Varying a nanobody against a Streptomyces GntR-type protein

An isoleucine in a loop of the target sits at the centre of this site, offering both a greasy side chain and a backbone open to hydrogen bonding. The target is an HTH gntR-type domain-containing protein from Streptomyces, possibly just one domain of it, and the binder is a nanobody. All structures and binding outcomes here are computed, and none has been measured.

Target sequence: MIEIDRDSITPMYVQLASALRERIRRGEIPVGRRIPSHYELEQETGGAVSRRTIKSAIEVLATEGIVQGVQGKGVFVIALPEHPPADPSEGDESAD

Starting nanobody: EVQLVESGGGLVQAGGSLRLSCVASGITISNDIMAWYRQPPGNERDWVATITTEFKNYADSVKGRFTVSRDNAKNTLYLQMNSLEPEDTATYYCWDLVNDIWGQGTLVTVSS

Backbone model:
């Protein structure tokens, strides 16, 4: 389930891209696996986003090198996202 | 008879280097999305690196130490592994994502 806040100043495609990026970072969609289809993403947002918004979100991730379309097969995860700005502390959080 | 065959594994001391090769036959891997994975003993298979026509991406645990590359003329994918650590001990596999073909793996053992 992906929650989209229509009242946020953050554009909906940015919110959707962030949600997908986090799924990938957490390993919910491993490298080498397909992301949900446009139809499936429409369903997961409860119809809150248009197909154009979904395309824009996927393009953000593709520009970041996280996903890539494979003709006839869908859009695949090809890398894990770079760290969020503060992830060096996962094992060292106690130090600082 | 389509195959990916890894080689170049072996025993190496910590701090050392190895270069793995993955030779493709029966398919051309030029411009394919190719990846390296590794399976540490008794553990699940982990992603290591991906190469596309536009990007090279690395797992955080290997960034700065490993480099993926390919030689299209030789139909070969490489993984240069530097500053090896005991935690890098694993069987390394190459994968052609486009054709969904895996190699048989090559064992890398890093001793302290």
């Amino acid at each position: 389930m992906i929650e989209i806040d229509r009242d946020s100043i953050t554009p909906m495609y940015v919110q959707l891209a962030s949600a997908l990026r986090e799924r990938i970072r957490r390993g919910e969609i491993p490298v080498g696996r397909r992301i949900p289809s446009h139809y499936e993403l429409e369903q997961e947002t409860g119809g809150a986003v248009s197909r154009r918004t979904i395309k824009s979100a996927i393009e953000v991730l593709a520009t970041e090198g996280i996903v890539q379309g494979v003709q006839g097969k869908g859009v695949f995860v090809i890398a894990l996202p770079e760290h969020p700005p503060a992830d060096p502390s996962e094992g060292d959080e106690s130090a600082d | 008879e389509v195959q990916l065959v890894e080689s170049g594994g072996g025993l190496v001391q910590a701090g050392g280097s190895l270069r793995l090769s993955c030779v493709a036959s029966g398919i051309t891997i030029s411009n394919d999305i190719m990846a390296w994975y590794r399976q540490p003993p008794g553990n699940e298979r982990d992603w290591v690196a991906t190469i596309t026509t536009e990007f090279k991406n690395y797992a955080d645990s290997v960034k700065g130490r490993f480099t993926v590359s390919r030689d299209n003329a030789k139909n070969t994918l490489y993984l240069q592994m530097n500053s090896l650590e005991p935690e890098d001990t694993a069987t390394y596999y190459c994968w052609d994502l486009v054709n969904d073909i895996w190699g048989q793996g090559t064992l890398v053992t890093v001793s302290s």

Numbering runs sequentially along each chain, not by an antibody scheme. The central isoleucine is the target's Ile78, met by the binder's Ile33 in CDR1 and Thr50 in CDR2. Beside it, the binder's framework Trp47 covers the target's Val31, Ala79 and Leu80, while CDR3 reaches the target's Gly32, Lys73 and Phe76. Every swap is made in the template, meaning the best binder so far.

Against the starting template, I33V with N57M is predicted to give a poorer binder. The binder's Ile33 lies against the target's Gln68 and Ile78, and its CDR2 Asn57 against Ala79. Valine shortens one contact and methionine removes an amide from the other, but the variant cannot be placed reliably and neither swap can be singled out.

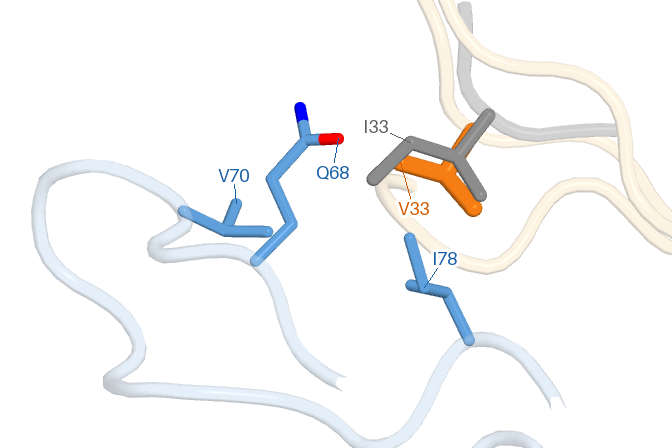
I33V beside the target's Gln68, Val70 and Ile78, with the old side chain gray, the new one orange and target residues blue. The close-ups each come from a single predicted structure, whose polar contacts are dashed; only those that persist from model to model count as bonds in the text.

Were the binder to take on T50V and F55D, the expected result would be a large loss of binding. Its Thr50 hydrogen-bonds to the backbone of the target's Ile78, and its Phe55, also in CDR2, rests on Gly65. Valine lacks the hydroxyl, and aspartate puts a charge where a ring was, so either could be responsible.

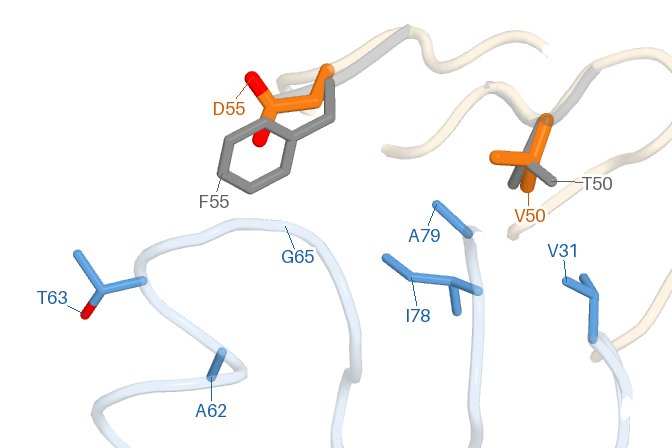
T50V and F55D, laid onto the template's pose, near the target's Gly65, Ile78 and Ala79.

The computed effect of F55K with L97N is strongly negative. The binder's Leu97, in CDR3, normally leans on the target's Phe76. Both that contact and the one with Gly65 are handed to polar side chains, and no dependable pose emerges.

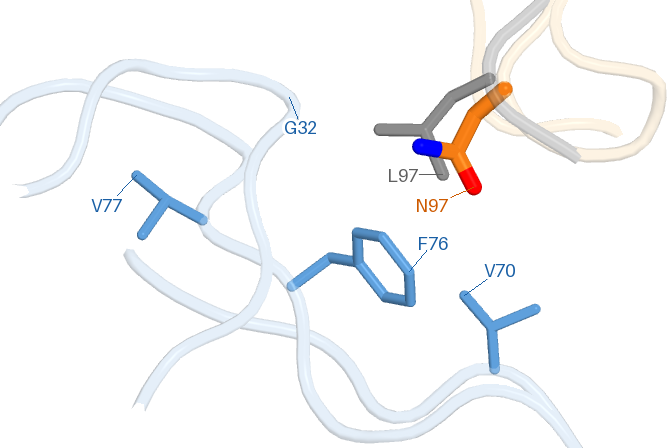
L97N, overlaid on the template's pose, near the target's Gly32, Val70 and Phe76.

Following F55L and N57A, predicted affinity decreases. The side chains facing the target's Gly65 and Ala79 both shrink, plausibly leaving that edge underfilled, though the new arrangement is uncertain.

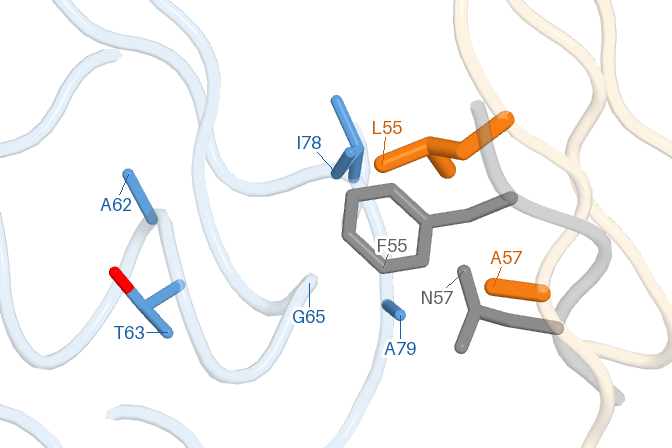
F55L and N57A with the target's Thr63, Gly65 and Ala79.

By the model's reckoning, the I33H variant is a much weaker binder than the template. With no trustworthy pose, I can only infer that a flat, polar imidazole fits the target's Gln68 and Ile78 less well than branched hydrocarbon does.

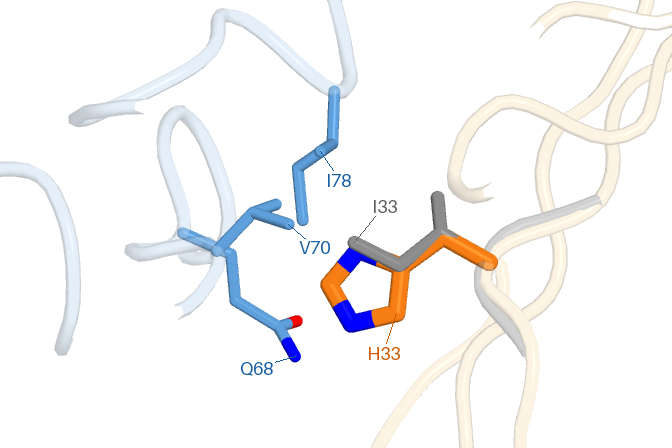
I33H, set on the template's pose, beside the target's Gln68, Val70 and Ile78.

T52S is predicted to leave the binder poorer than the template. Thr52, in CDR2, only grazes the target's Gln68 and Ile78, yet without its methyl group the pose becomes doubtful. So light a contact hardly explains that; perhaps the branched side chain helps shape the loop.

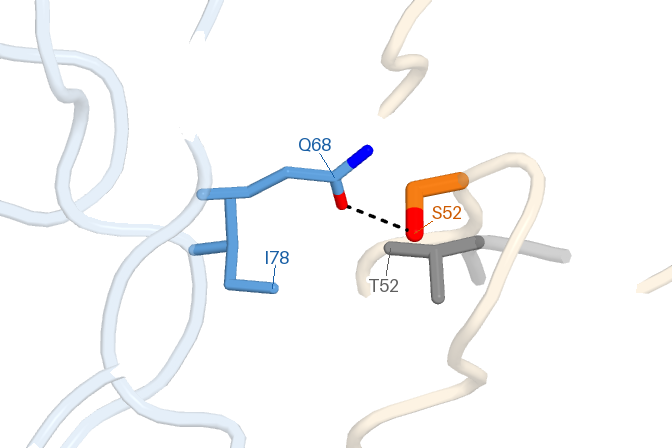
T52S near the target's Gln68 and Ile78.

With L97R, the modelled result is a severe loss of binding. Arginine can stack on aromatic rings, but here no convincing complex forms. The target's Phe76 apparently prefers compact leucine to a long, charged neighbour.

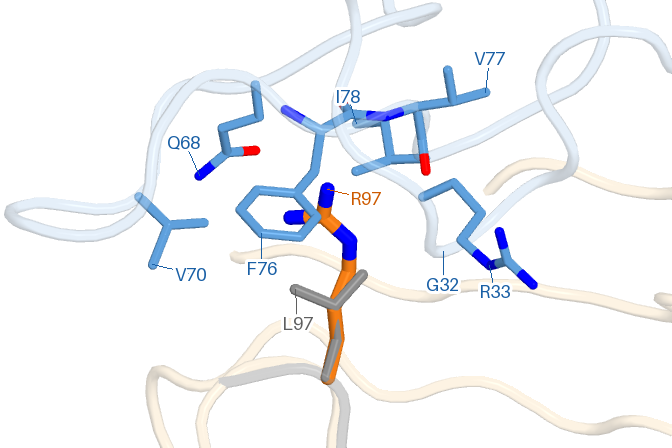
L97R, superposed on the template's pose, among the target's Arg33, Val70 and Phe76.

Together, T50S and T52S have a strongly negative predicted effect. Both hydroxyls survive, but two methyl groups disappear from around the target's Ile78. The drop exceeds that of T52S alone, suggesting that the binder's Thr50 supplies packing as well as a hydrogen bond.

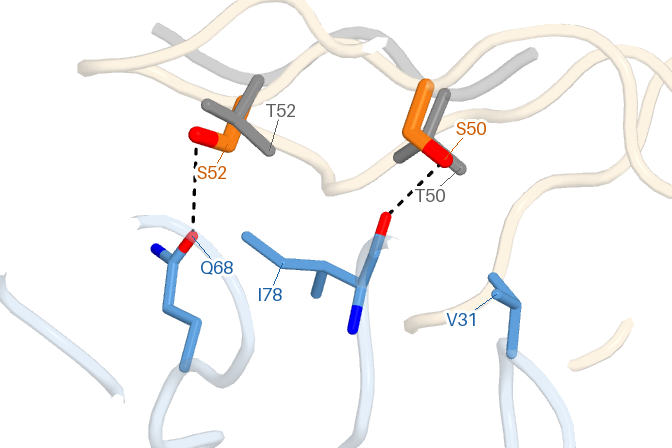
T50S and T52S with the target's Val31, Gln68 and Ile78.

After T52W, computed affinity falls sharply. An indole replaces the threonine that brushed the target's Gln68 and Ile78, and the binder finds no settled position. Crowding is a fair guess, and since serine also loses, the fit here looks narrow.

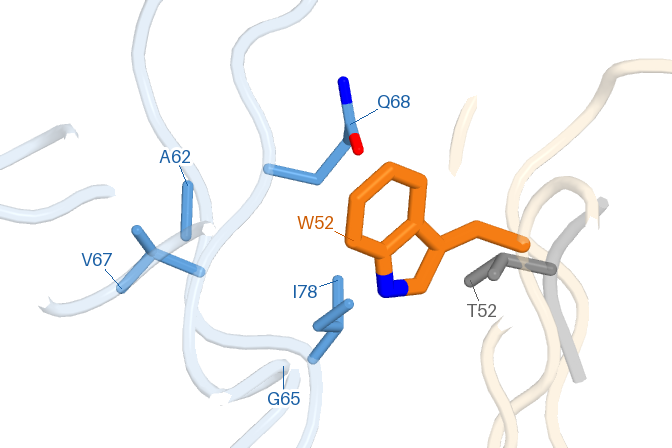
T52W near the target's Gly65, Gln68 and Ile78.

The variant with T50N and N57L is modelled as far weaker than the template. Asparagine can hydrogen-bond, but its shape may not suit the target's Ile78, while leucine adds greasy bulk by Ala79. The pose is unreliable and the two effects cannot be separated.

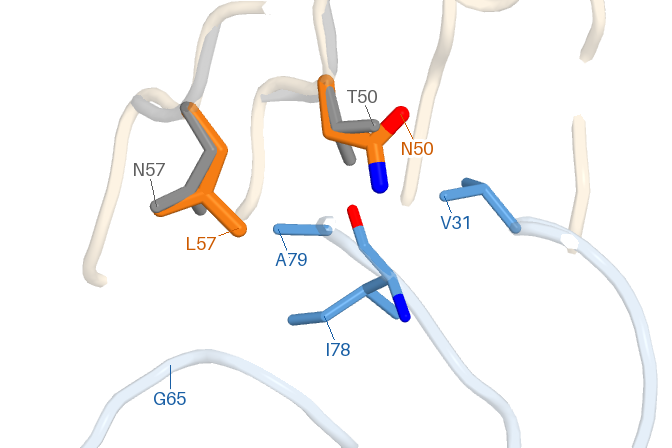
T50N and N57L, laid onto the template's pose, near the target's Val31, Ile78 and Ala79.

Against the template, F55L alone is predicted to make a much poorer binder. The target's Gly65 has no side chain, so its exposed backbone probably suits a flat ring better than leucine. The contacts do not explain why the same swap costs less alongside N57A.

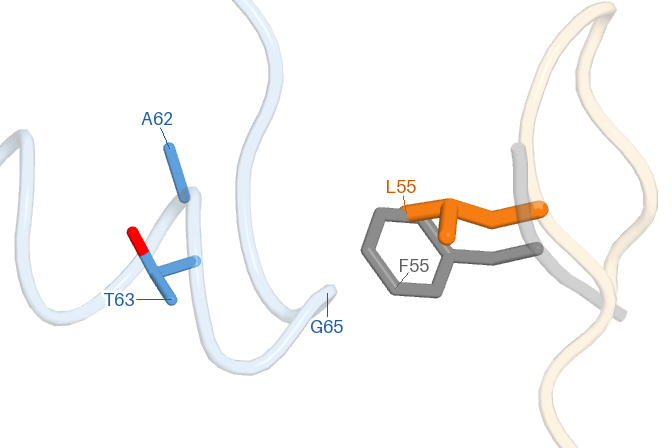
F55L beside the target's Ala62, Thr63 and Gly65.

Were the binder to adopt V98N, the expected result would be improved binding. This CDR3 position hydrogen-bonds through its backbone to the target's Lys73 both before and after, so no new contact accounts for the gain. Asparagine may suit the loop's conformation or its exposure to water better than valine. This variant becomes the template.

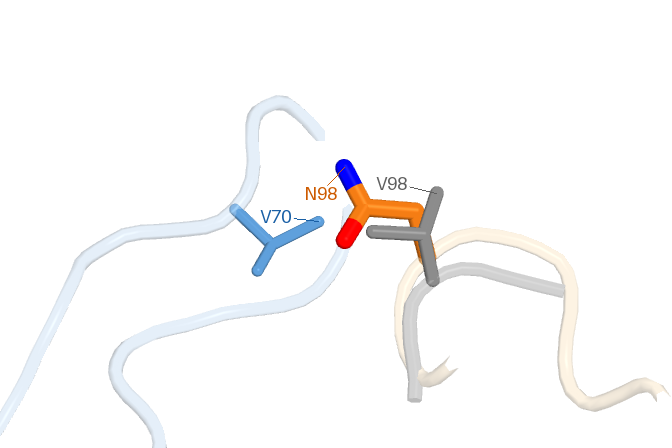
V98N near the target's Val70.

The predicted effect of F55Y with N99T on the new template is strongly negative. Tyrosine keeps the ring that covers the target's Gly65 but adds a hydroxyl, and threonine replaces a CDR3 asparagine that just skims Lys73. Modest as both swaps look, the pose turns uncertain, and either may be the cause.

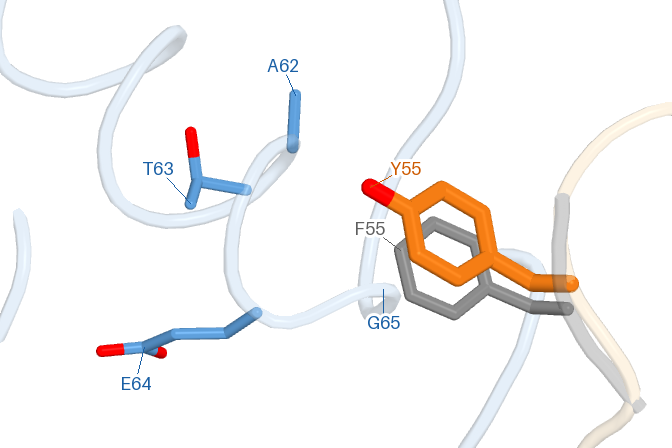
F55Y beside the target's Thr63, Glu64 and Gly65.

Following L97H, modelled affinity drops steeply. Histidine offers a ring to the target's Phe76, yet no credible pose results. As with arginine, the likely trouble is polarity at a hydrophobic contact.

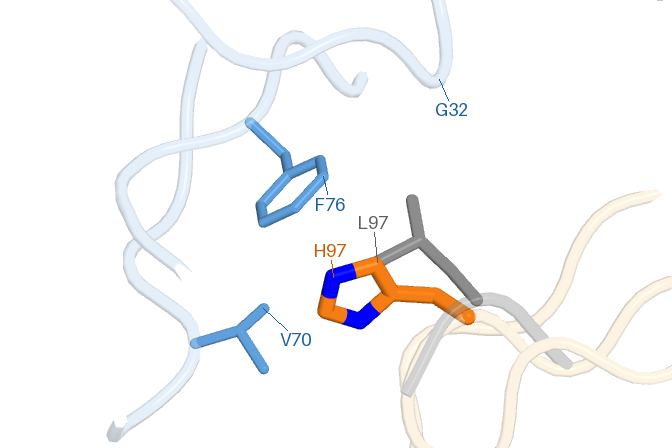
L97H, overlaid on the template's pose, near the target's Gly32, Val70 and Phe76.

By the model's estimate, the variant with I33N and N99S is much weaker than the template. An amide replaces the hydrocarbon against the target's Gln68 and Ile78, echoing I33H, although the shorter side chain near Lys73 could also contribute.

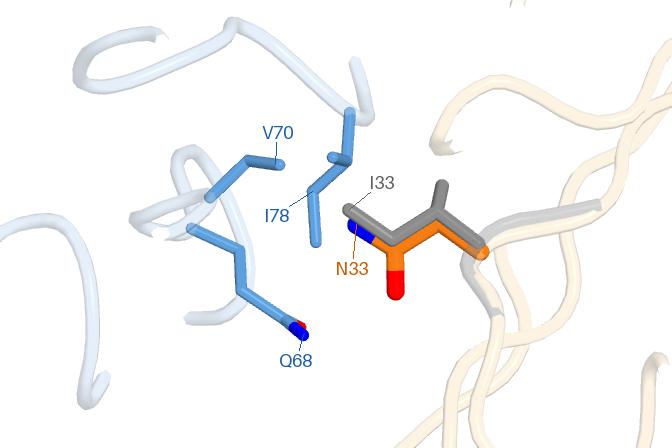
I33N, set on the template's pose, beside the target's Gln68, Val70 and Ile78.

S30K is predicted to leave binding essentially unchanged. Neither serine nor lysine at this CDR1 position keeps up a contact with the target, so the charge presumably sits in solvent. The swap is not kept.

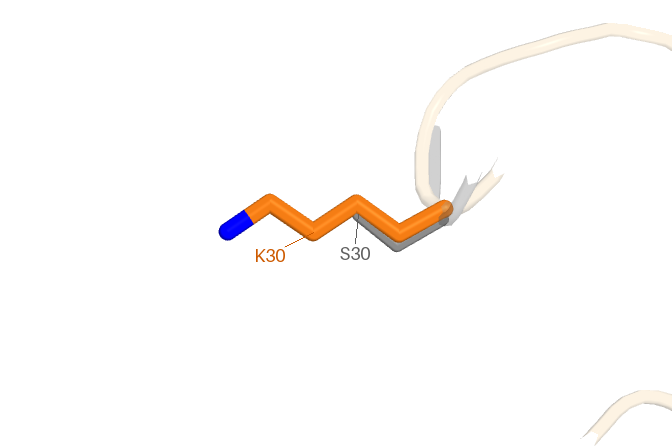
S30K, with no target residue close enough to draw.

With E54R, the expected result is no real change in binding. This CDR2 position stays clear of the target with either side chain, which probably explains why reversing its charge matters so little. The template stands.

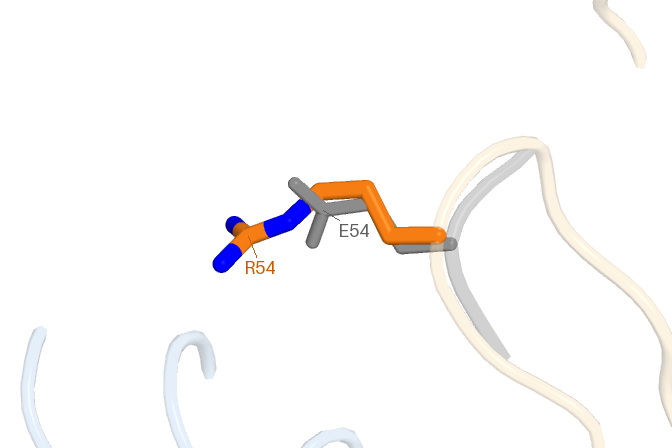
E54R, with no target residue near enough to show.

The computed effect of F55T with L97G is heavily negative. Threonine covers far less of the target's Gly65, and glycine offers Phe76 no side chain at all. Two hydrophobic contacts are stripped back at once, and the binder can no longer be placed with confidence.

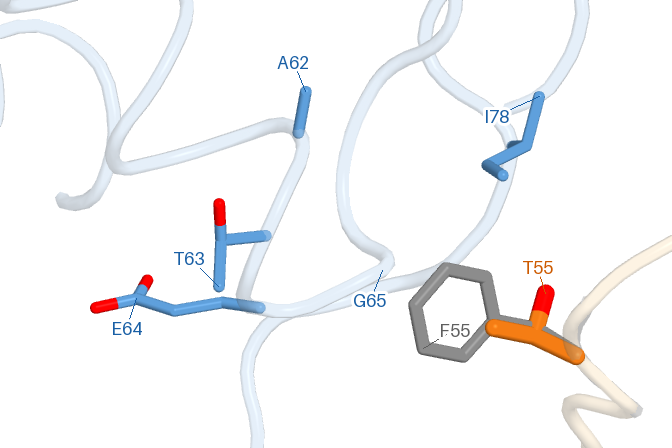
F55T, superposed on the template's pose, near the target's Thr63, Glu64 and Gly65.

Following E54R with N57K, predicted affinity increases greatly. The binder's Arg54 still makes no lasting contact. Where its Asn57 simply rested on the target's Ala79, Lys57 lies along both Ala79 and Gly65 and hydrogen-bonds to the backbone of Glu64. Since E54R alone is neutral, lysine is the likely source of the gain: its methylenes can pack while its amine reaches a carbonyl at the end of a helix. Both swaps are carried forward.

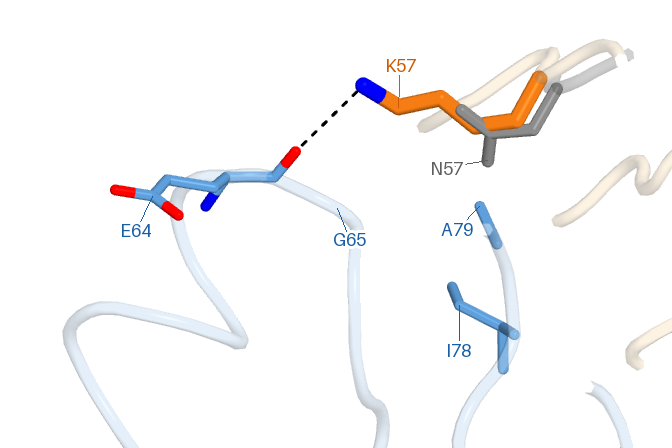
N57K with the target's Glu64, Gly65, Ile78 and Ala79.

The best design overall thus carries E54R, N57K and V98N, and is predicted to bind far better than the start.

Final nanobody: EVQLVESGGGLVQAGGSLRLSCVASGITISNDIMAWYRQPPGNERDWVATITTRFKKYADSVKGRFTVSRDNAKNTLYLQMNSLEPEDTATYYCWDLNNDIWGQGTLVTVSS

Its interface is confidently modelled. The binder's Phe55 now touches the target's Glu64 as well as Gly65, and in the framework its Asp60 hydrogen-bonds to the target's His83 while its Lys63 forms a salt bridge with Glu82.

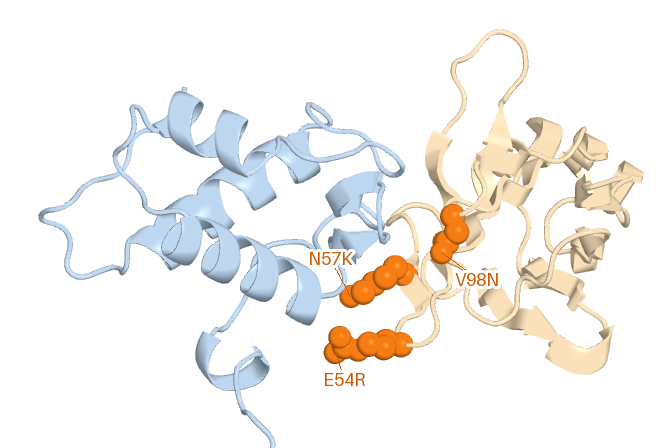
The final complex, with the target pale blue, the binder pale orange and side chains that differ from the start as orange spheres.

For this target, the predictions favor a closely fitted, largely hydrophobic centre. Around the target's Ile78, they favor the binder's branched Ile33, Thr50 and Thr52, with Thr50 also bonding to the backbone. The target's Gly65 is best served by Phe55's flat ring, and its Phe76 by the nonpolar Leu97. The binder's Tyr37 and Trp47, against Val31, and Trp95, against Gly32, also carry the interface, though they are never varied.

The predicted gains come from polar residues around that centre: a long lysine at binder position 57 that reaches the backbone of the target's Glu64, and asparagine at 98, which keeps the backbone bond to Lys73. Binder positions 30 and 54 tolerate a positive charge. The predictions argue against polar replacements at 33 or 97, trimming either threonine, adding bulk at 52, or giving up the ring at 55.